The starting design was a 92-residue minibinder that, as modelled, laid its strands and adjoining loops against a loop-rich patch of a glutaredoxin-like protein from Pucciniales. All structures and outcomes here were computed, and none was tested at the bench.

Target sequence: MSLGSTKAILINNLRPNLTLFTAPHCTLCNVFRTELLKLKDSSTYPYNQFQLSYYNIRDSSLEDHKLYRRAYQYDIPVLHLDGKELMRHRLDIKLLTQRLREWHQLAAKDTLGQSLYDSE

Starting binder: MKKRRSKKRKLKSKDGTEFYIRLILDIDEETGDKMPNTFIETLDGEPIAQYGFEKDLKEVKELLKNNEPISDEDEDEDITFEELFELILKLQ

The binder's Arg22, Ile24, Phe39, Glu41 and Pro47 gathered around target Tyr74, with Arg22 and Glu41 also hydrogen bonding to it. Binder Arg4 formed a salt bridge with target Asp75, though binder Asp26 put a like charge nearby. In a binder loop, Glu46 paired with target Arg69, and the Pro47 backbone hydrogen bonded to target Arg58. Binder Gln50 lay against target Cys26 and bonded to the backbone of His25 and Ile76. Further along, binder Asp56 bonded to target Thr27, Phe53 rested on target Leu28 and Val31, and Met35 lay across target His89 and Arg90.

The first round changed the binder's isoleucine 48 to leucine, which was predicted to be harmful. Ile48, on the fourth strand, had only grazed target Pro24, His25 and Arg58, yet with leucine the binder could not be placed reliably. Such light contacts explain little, though a β-branched residue may suit the strand better.

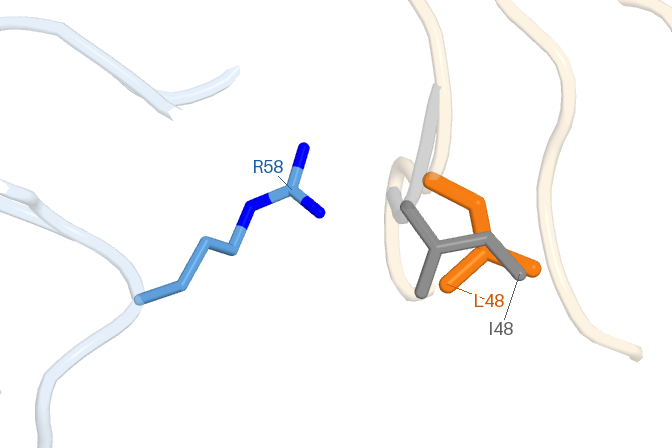
Isoleucine 48 to leucine near target Arg58, with the old side chain gray, the new one orange and target residues blue. Only one of the repeated predictions is pictured each time, with dashes for its possible hydrogen bonds; the discussion ignores those that don't recur across predictions.

Round two took arginine 22 to isoleucine and glutamate 41 to isoleucine, and the result was expected to be a far weaker binder. From neighboring strands, both residues had touched and hydrogen bonded to target Tyr74. Isoleucine side chains cannot make such bonds, which may be why no dependable pose remained, but the two effects could not be separated.

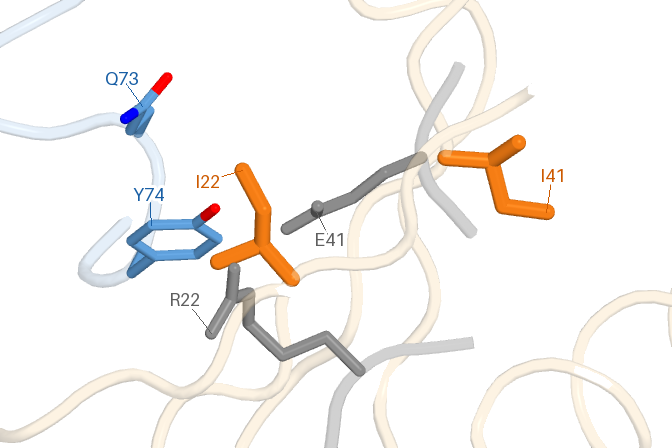
Arginine 22 and glutamate 41 to isoleucine, overlaid on the earlier pose beside target Gln73 and Tyr74.

Next, glutamate 41 to alanine with glutamate 46 to glutamine was predicted to be very harmful. The pair removed a hydrogen-bonding partner of target Tyr74 and the charge facing target Arg69. Either loss could have left the binder's position as uncertain as it became.

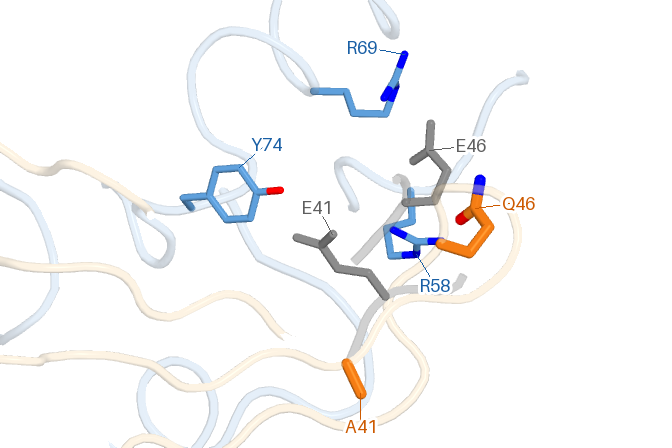
Glutamate 41 to alanine and glutamate 46 to glutamine, overlaid on the earlier pose with target Arg58, Arg69 and Tyr74.

Methionine 35 to phenylalanine, in round four, gave what was expected to be a stronger binder. On the third strand, methionine had lain against target His89 and Arg90, whereas the ring only brushed Arg90. Elsewhere, binder Gly52 gained a backbone hydrogen bond to target Thr27, and Phe53 came away from target Leu28 and Val31. Any benefit thus seemed to come from a small resettling of the interface. This design became the incumbent.

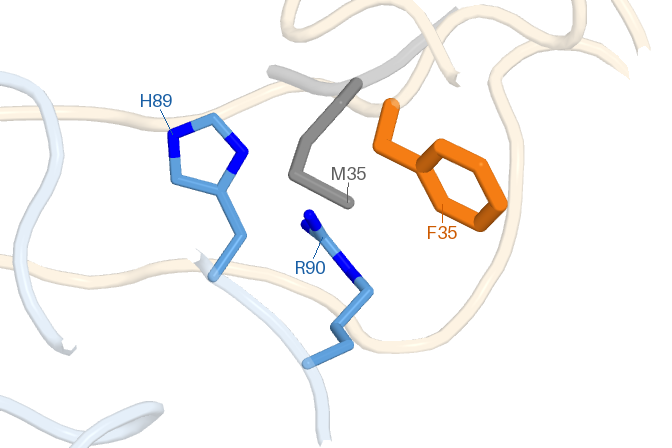
Methionine 35 to phenylalanine beside target His89 and Arg90.

Round five combined glutamate 46 to valine with glutamate 54 to tyrosine and was predicted to do great harm. Valine could not pair with target Arg69, and tyrosine added bulk to the binder's first helix, where Glu54 had just reached target Arg90. With no trustworthy pose, neither edit could be singled out.

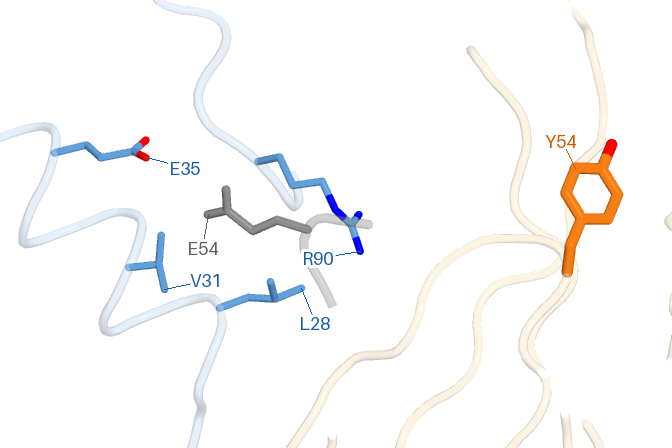
Glutamate 54 to tyrosine, overlaid on the earlier pose with target Leu28, Val31, Glu35 and Arg90.

Shortening glutamate 46 to aspartate in round six was expected to weaken binding. The salt bridge to target Arg69 survived, but the close packing against that arginine did not. Charge alone was apparently not enough, and glutamate's extra methylene probably helped it lie alongside its partner.

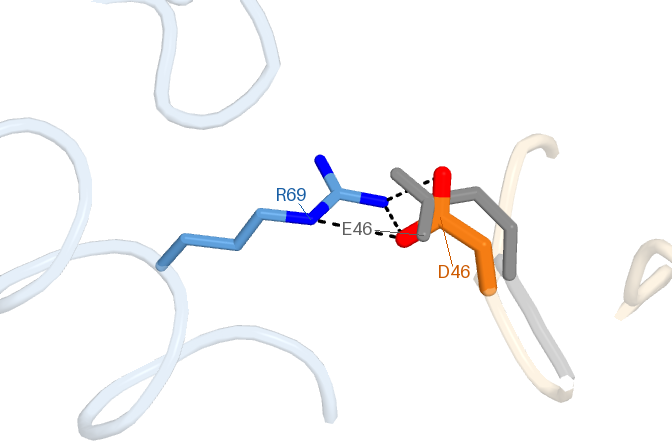
Glutamate 46 to aspartate opposite target Arg69.

The seventh round, arginine 4 to asparagine, yielded a much weaker binder by prediction. Arginine had reached from the first strand to form a salt bridge with target Asp75. The short, neutral asparagine made no consistent contact, and the binder shifted on the target. The ion pair probably anchored this edge, and may also have offset the repulsion from binder Asp26.

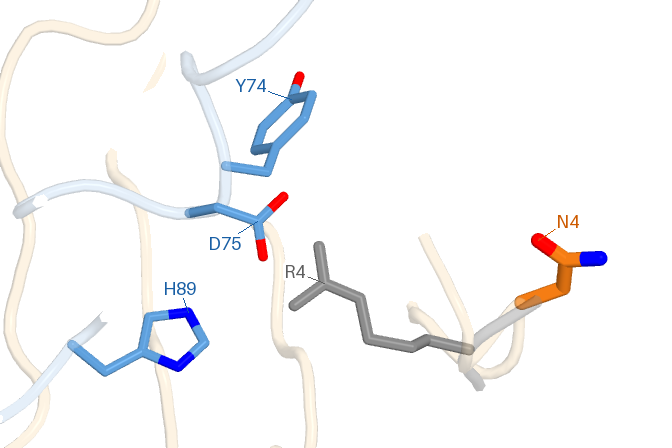
Arginine 4 to asparagine near target Tyr74, Asp75 and His89.

Arginine 22 to valine and asparagine 37 to arginine came together in round eight and were predicted to be severely harmful. Arg22 had been leaning on target Tyr74, while Asn37, on the third strand, had skimmed target Leu28 and Tyr74. The docking became uncertain, perhaps through lost cover for the tyrosine, crowding by the new arginine, or both.

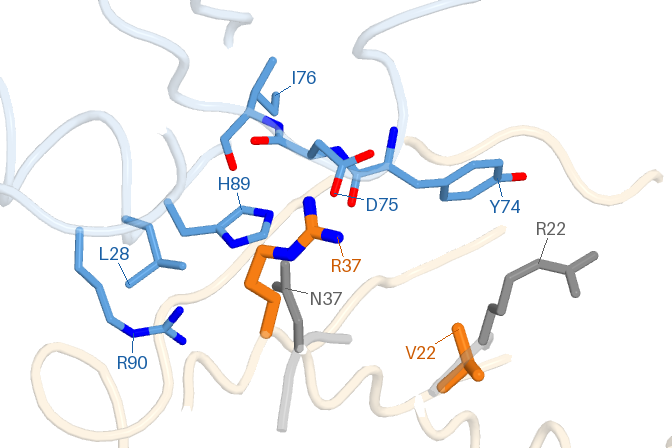
Arginine 22 to valine and asparagine 37 to arginine, overlaid on the earlier pose with target Leu28, Tyr74, Asp75, Ile76, His89 and Arg90.

In round nine, arginine 22 to tyrosine alone was expected to weaken binding greatly. No convincing complex emerged, even though a ring might in principle stack on target Tyr74. Together with the isoleucine and valine variants, this suggested a need for arginine's flexible reach or its charge, which suits an aromatic neighbor.

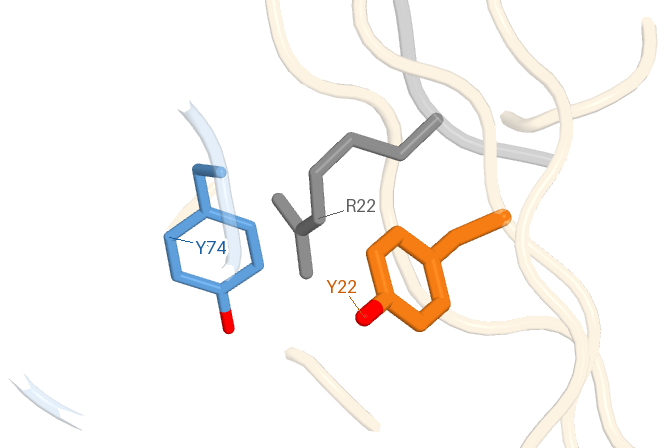
Arginine 22 to tyrosine beside target Tyr74.

Isoleucine 48 to glutamate followed and was predicted to be highly harmful. In the incumbent, Ile48 hydrogen bonded to target Arg58 through its backbone. An acid might have paired with that arginine, but the binder instead had no settled position. As with leucine, I suspect the strand was less well supported without isoleucine.

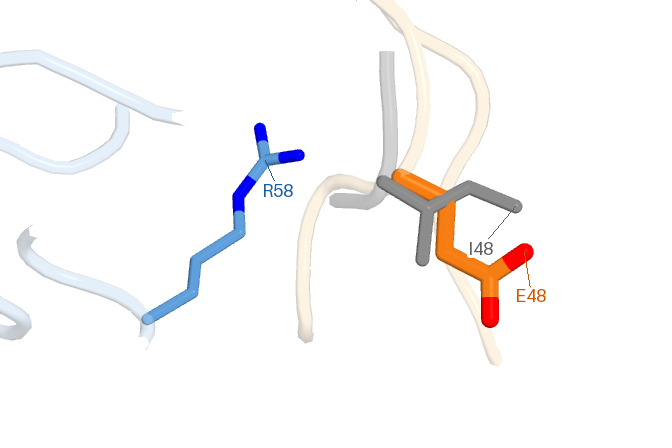
Isoleucine 48 to glutamate near target Arg58.

Round eleven changed glutamate 46 to lysine and tyrosine 51 to arginine, for a much weaker expected binder. Lysine put a positive charge opposite target Arg69, and arginine replaced a fourth-strand ring that had rested on target Thr27. Either could account for the failure to find a reliable pose.

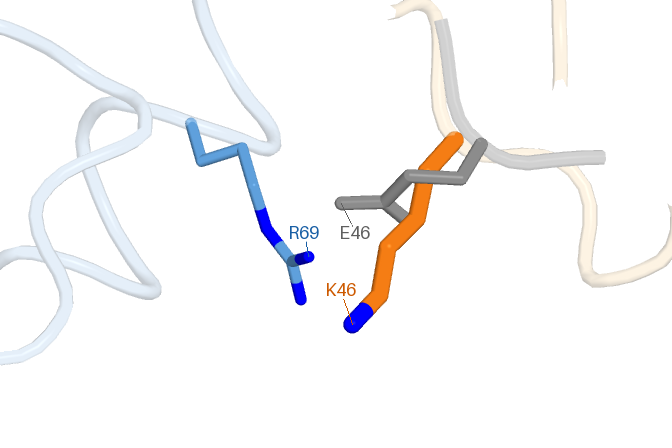
Glutamate 46 to lysine opposite target Arg69.

For glutamate 54 to serine, in round twelve, the prediction was very harmful. Glu54 had made only marginal contact with target Arg90, which hardly explains why the whole placement became doubtful. Serine, like the earlier tyrosine, removed a negative charge and favors helix less than glutamate, so either property may have mattered.

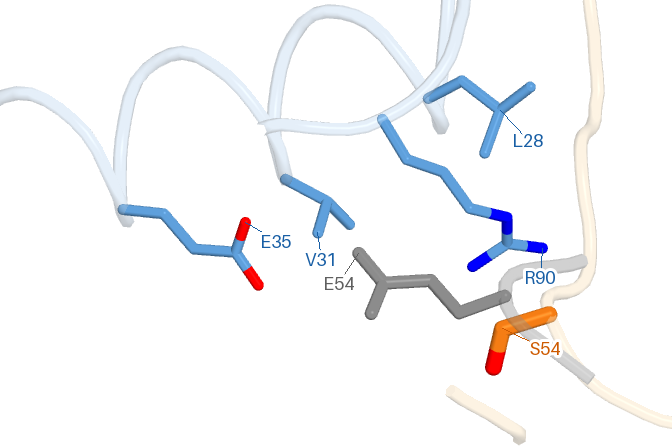
Glutamate 54 to serine with target Leu28, Val31, Glu35 and Arg90.

Round thirteen, glycine 45 to isoleucine plus glycine 52 to leucine, was expected to make a far weaker binder. Both glycines sat in loops, Gly45 just short of firm contact with target Tyr74 and Gly52 bonded through its backbone to target Thr27. The variant could not be docked with confidence. Glycine permits turns and close approaches that bulky residues resist, which may have counted at either site.

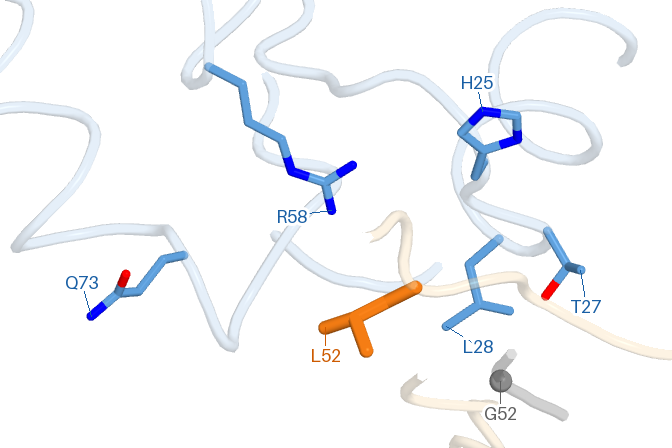
Glycine 52 to leucine, overlaid on the earlier pose with target His25, Thr27, Leu28, Arg58 and Gln73.

Phenylalanine 39 to histidine, in round fourteen, was predicted to be strongly harmful. From the third strand, Phe39 had pressed against target Tyr74, and histidine left no well-defined complex. A smaller, more polar ring presumably made a poor substitute for that hydrophobic surface.

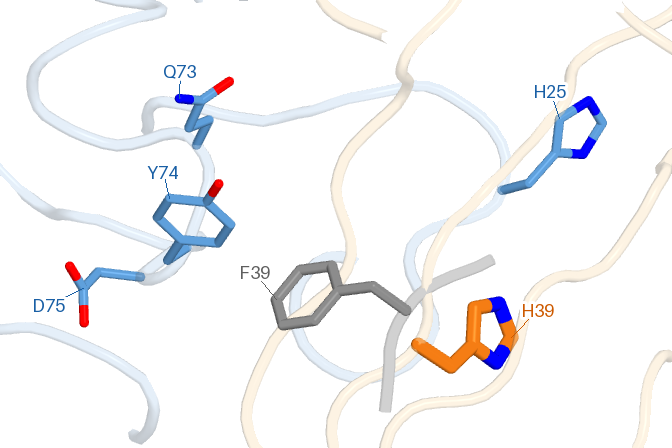
Phenylalanine 39 to histidine with target His25, Gln73, Tyr74 and Asp75.

Round fifteen took glutamate 46 to phenylalanine, and much weaker binding was expected. An aromatic ring can lie against an arginine, but here the packing and salt bridge with target Arg69 gave way to an unresolved pose. This loop position seemed to prefer an acid, since aspartate had cost less.

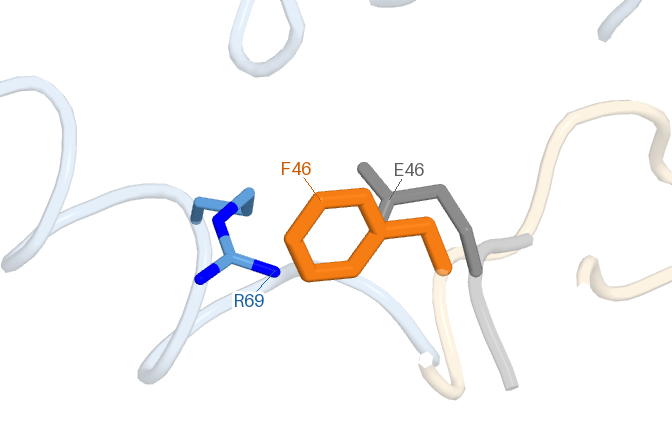
Glutamate 46 to phenylalanine opposite target Arg69.

Glutamate 46 to tryptophan with proline 47 to glutamine, in round sixteen, was predicted to be very harmful. Glu46 had engaged target Arg69, while Pro47 had nestled against target Gln73 and Tyr74 and bonded to Arg58. No credible arrangement replaced these contacts. Given the phenylalanine result, tryptophan might have been enough to cause this, so little could be concluded about glutamine.

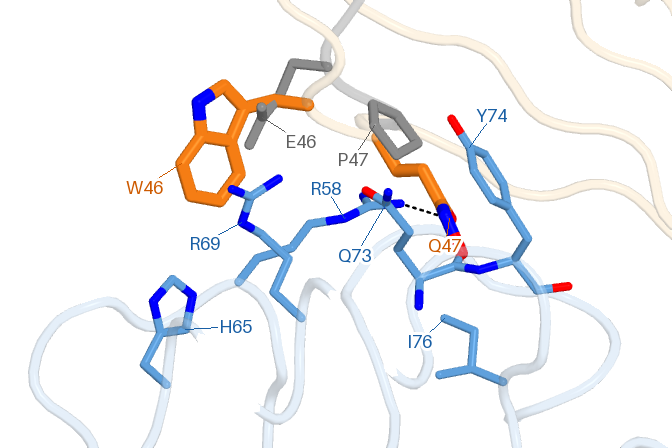
Glutamate 46 to tryptophan and proline 47 to glutamine with target Arg58, His65, Arg69, Gln73, Tyr74 and Ile76.

Round seventeen returned phenylalanine 35 to methionine and changed phenylalanine 53 to valine, a pairing predicted to be helpful. Both rings had only brushed target Arg90. Methionine now lay against target Leu28, His89 and Arg90, and valine, in its loop, tucked against target Thr27 and Leu28, although binder Gln50 and Gly52 lost their backbone bonds to Thr27. This new incumbent differed from the start only by Val53, so the gain over the start belonged to valine, which probably fitted this surface more snugly.

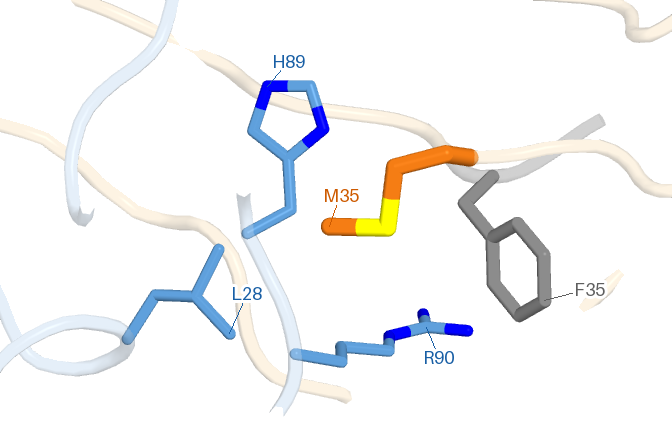
Phenylalanine 35 to methionine with target Leu28, His89 and Arg90.

With proline 47 to isoleucine, round eighteen produced a design expected to be a stronger binder. Isoleucine kept the backbone bond to target Arg58 and the packing against target Gln73 and Tyr74. Binder Gln50 regained its backbone bond to target Thr27, while Glu46 lost its salt bridge to target Arg69 and Ile48 its backbone bond to Arg58. That exchange does not clearly explain the gain, though a larger hydrophobic side chain on a freer backbone may have seated better. The edit passed into the incumbent.

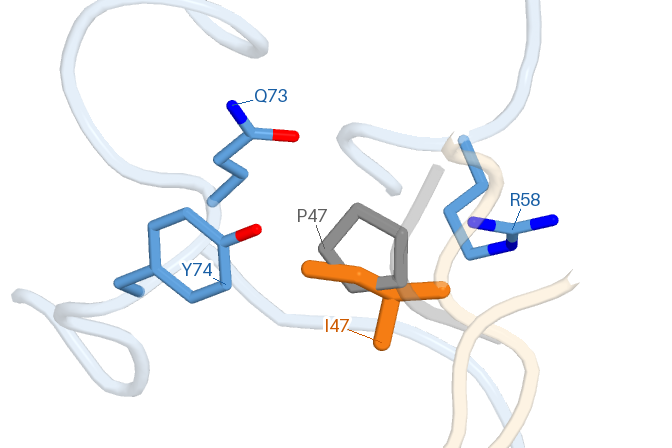
Proline 47 to isoleucine with target Arg58, Gln73 and Tyr74.

Round nineteen paired glutamate 41 to glutamine with aspartate 56 to arginine and was predicted to be severely harmful. Glu41 had touched and hydrogen bonded to target Tyr74, and Asp56, in the first helix, had done the same with target Thr27. The pose became unreliable. Carboxylates accept bonds from hydroxyl groups well, and both were lost, but their shares of the damage were unknown.

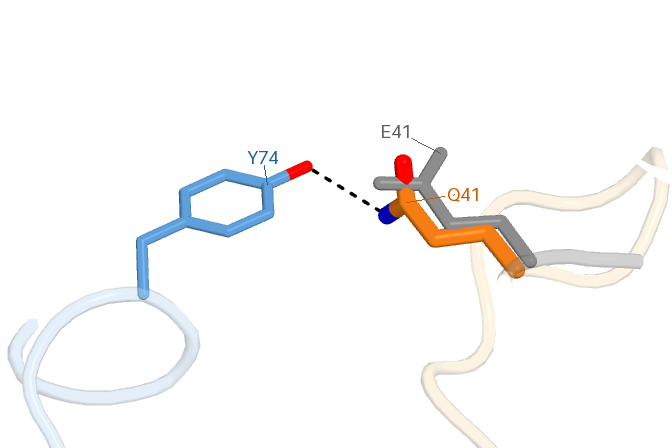
Glutamate 41 to glutamine beside target Tyr74.

The best design overall came from round eighteen and differed from the start by proline 47 to isoleucine and phenylalanine 53 to valine. It had a confidently modelled interface and was expected to be a far stronger binder than the starting design.

Final binder: MKKRRSKKRKLKSKDGTEFYIRLILDIDEETGDKMPNTFIETLDGEIIAQYGVEKDLKEVKELLKNNEPISDEDEDEDITFEELFELILKLQ

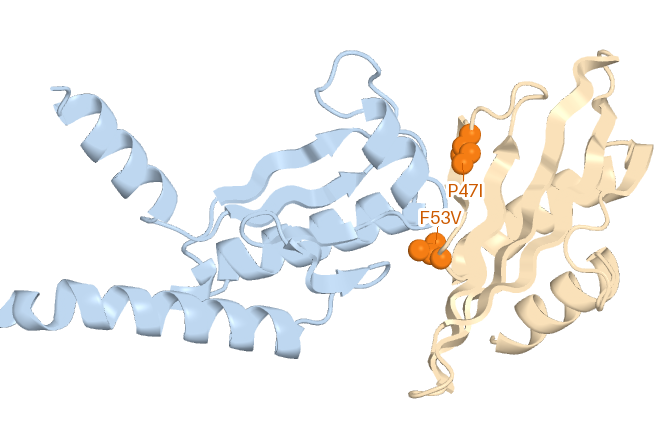
The final complex, with the target pale blue, the binder pale orange and the side chains that differ from the start as orange spheres.

For this target, the predictions favored surrounding Tyr74 with both hydrophobic and polar partners: binder Ile24, Phe39 and Ile47 for packing, and Arg22 and Glu41 for packing and hydrogen bonds. They also favored a long cation at binder position 4 to meet target Asp75. Along target His25 to Leu28, the preferred arrangement had Gln50 bonding backbone to backbone, Asp56 bonding to Thr27, and a compact hydrophobe at binder position 53. Flexible Met35 spanned target Leu28, His89 and Arg90, although phenylalanine there had been helpful alongside Phe53. The case for Glu41, Asp56 and the loop glycines rested on paired edits, and Ile24 and Gln50 were never varied.

The predictions argued against shortening and neutralizing binder Arg4, making Arg22 aromatic or making Phe39 more polar. They also favored keeping Ile48 and Glu54 despite their sparse contacts, and Glu46 over every replacement tried, even though the best design did without its salt bridge. On this surface, the favored course was to preserve the charged residues and refine the hydrophobic fit in the binder's loops.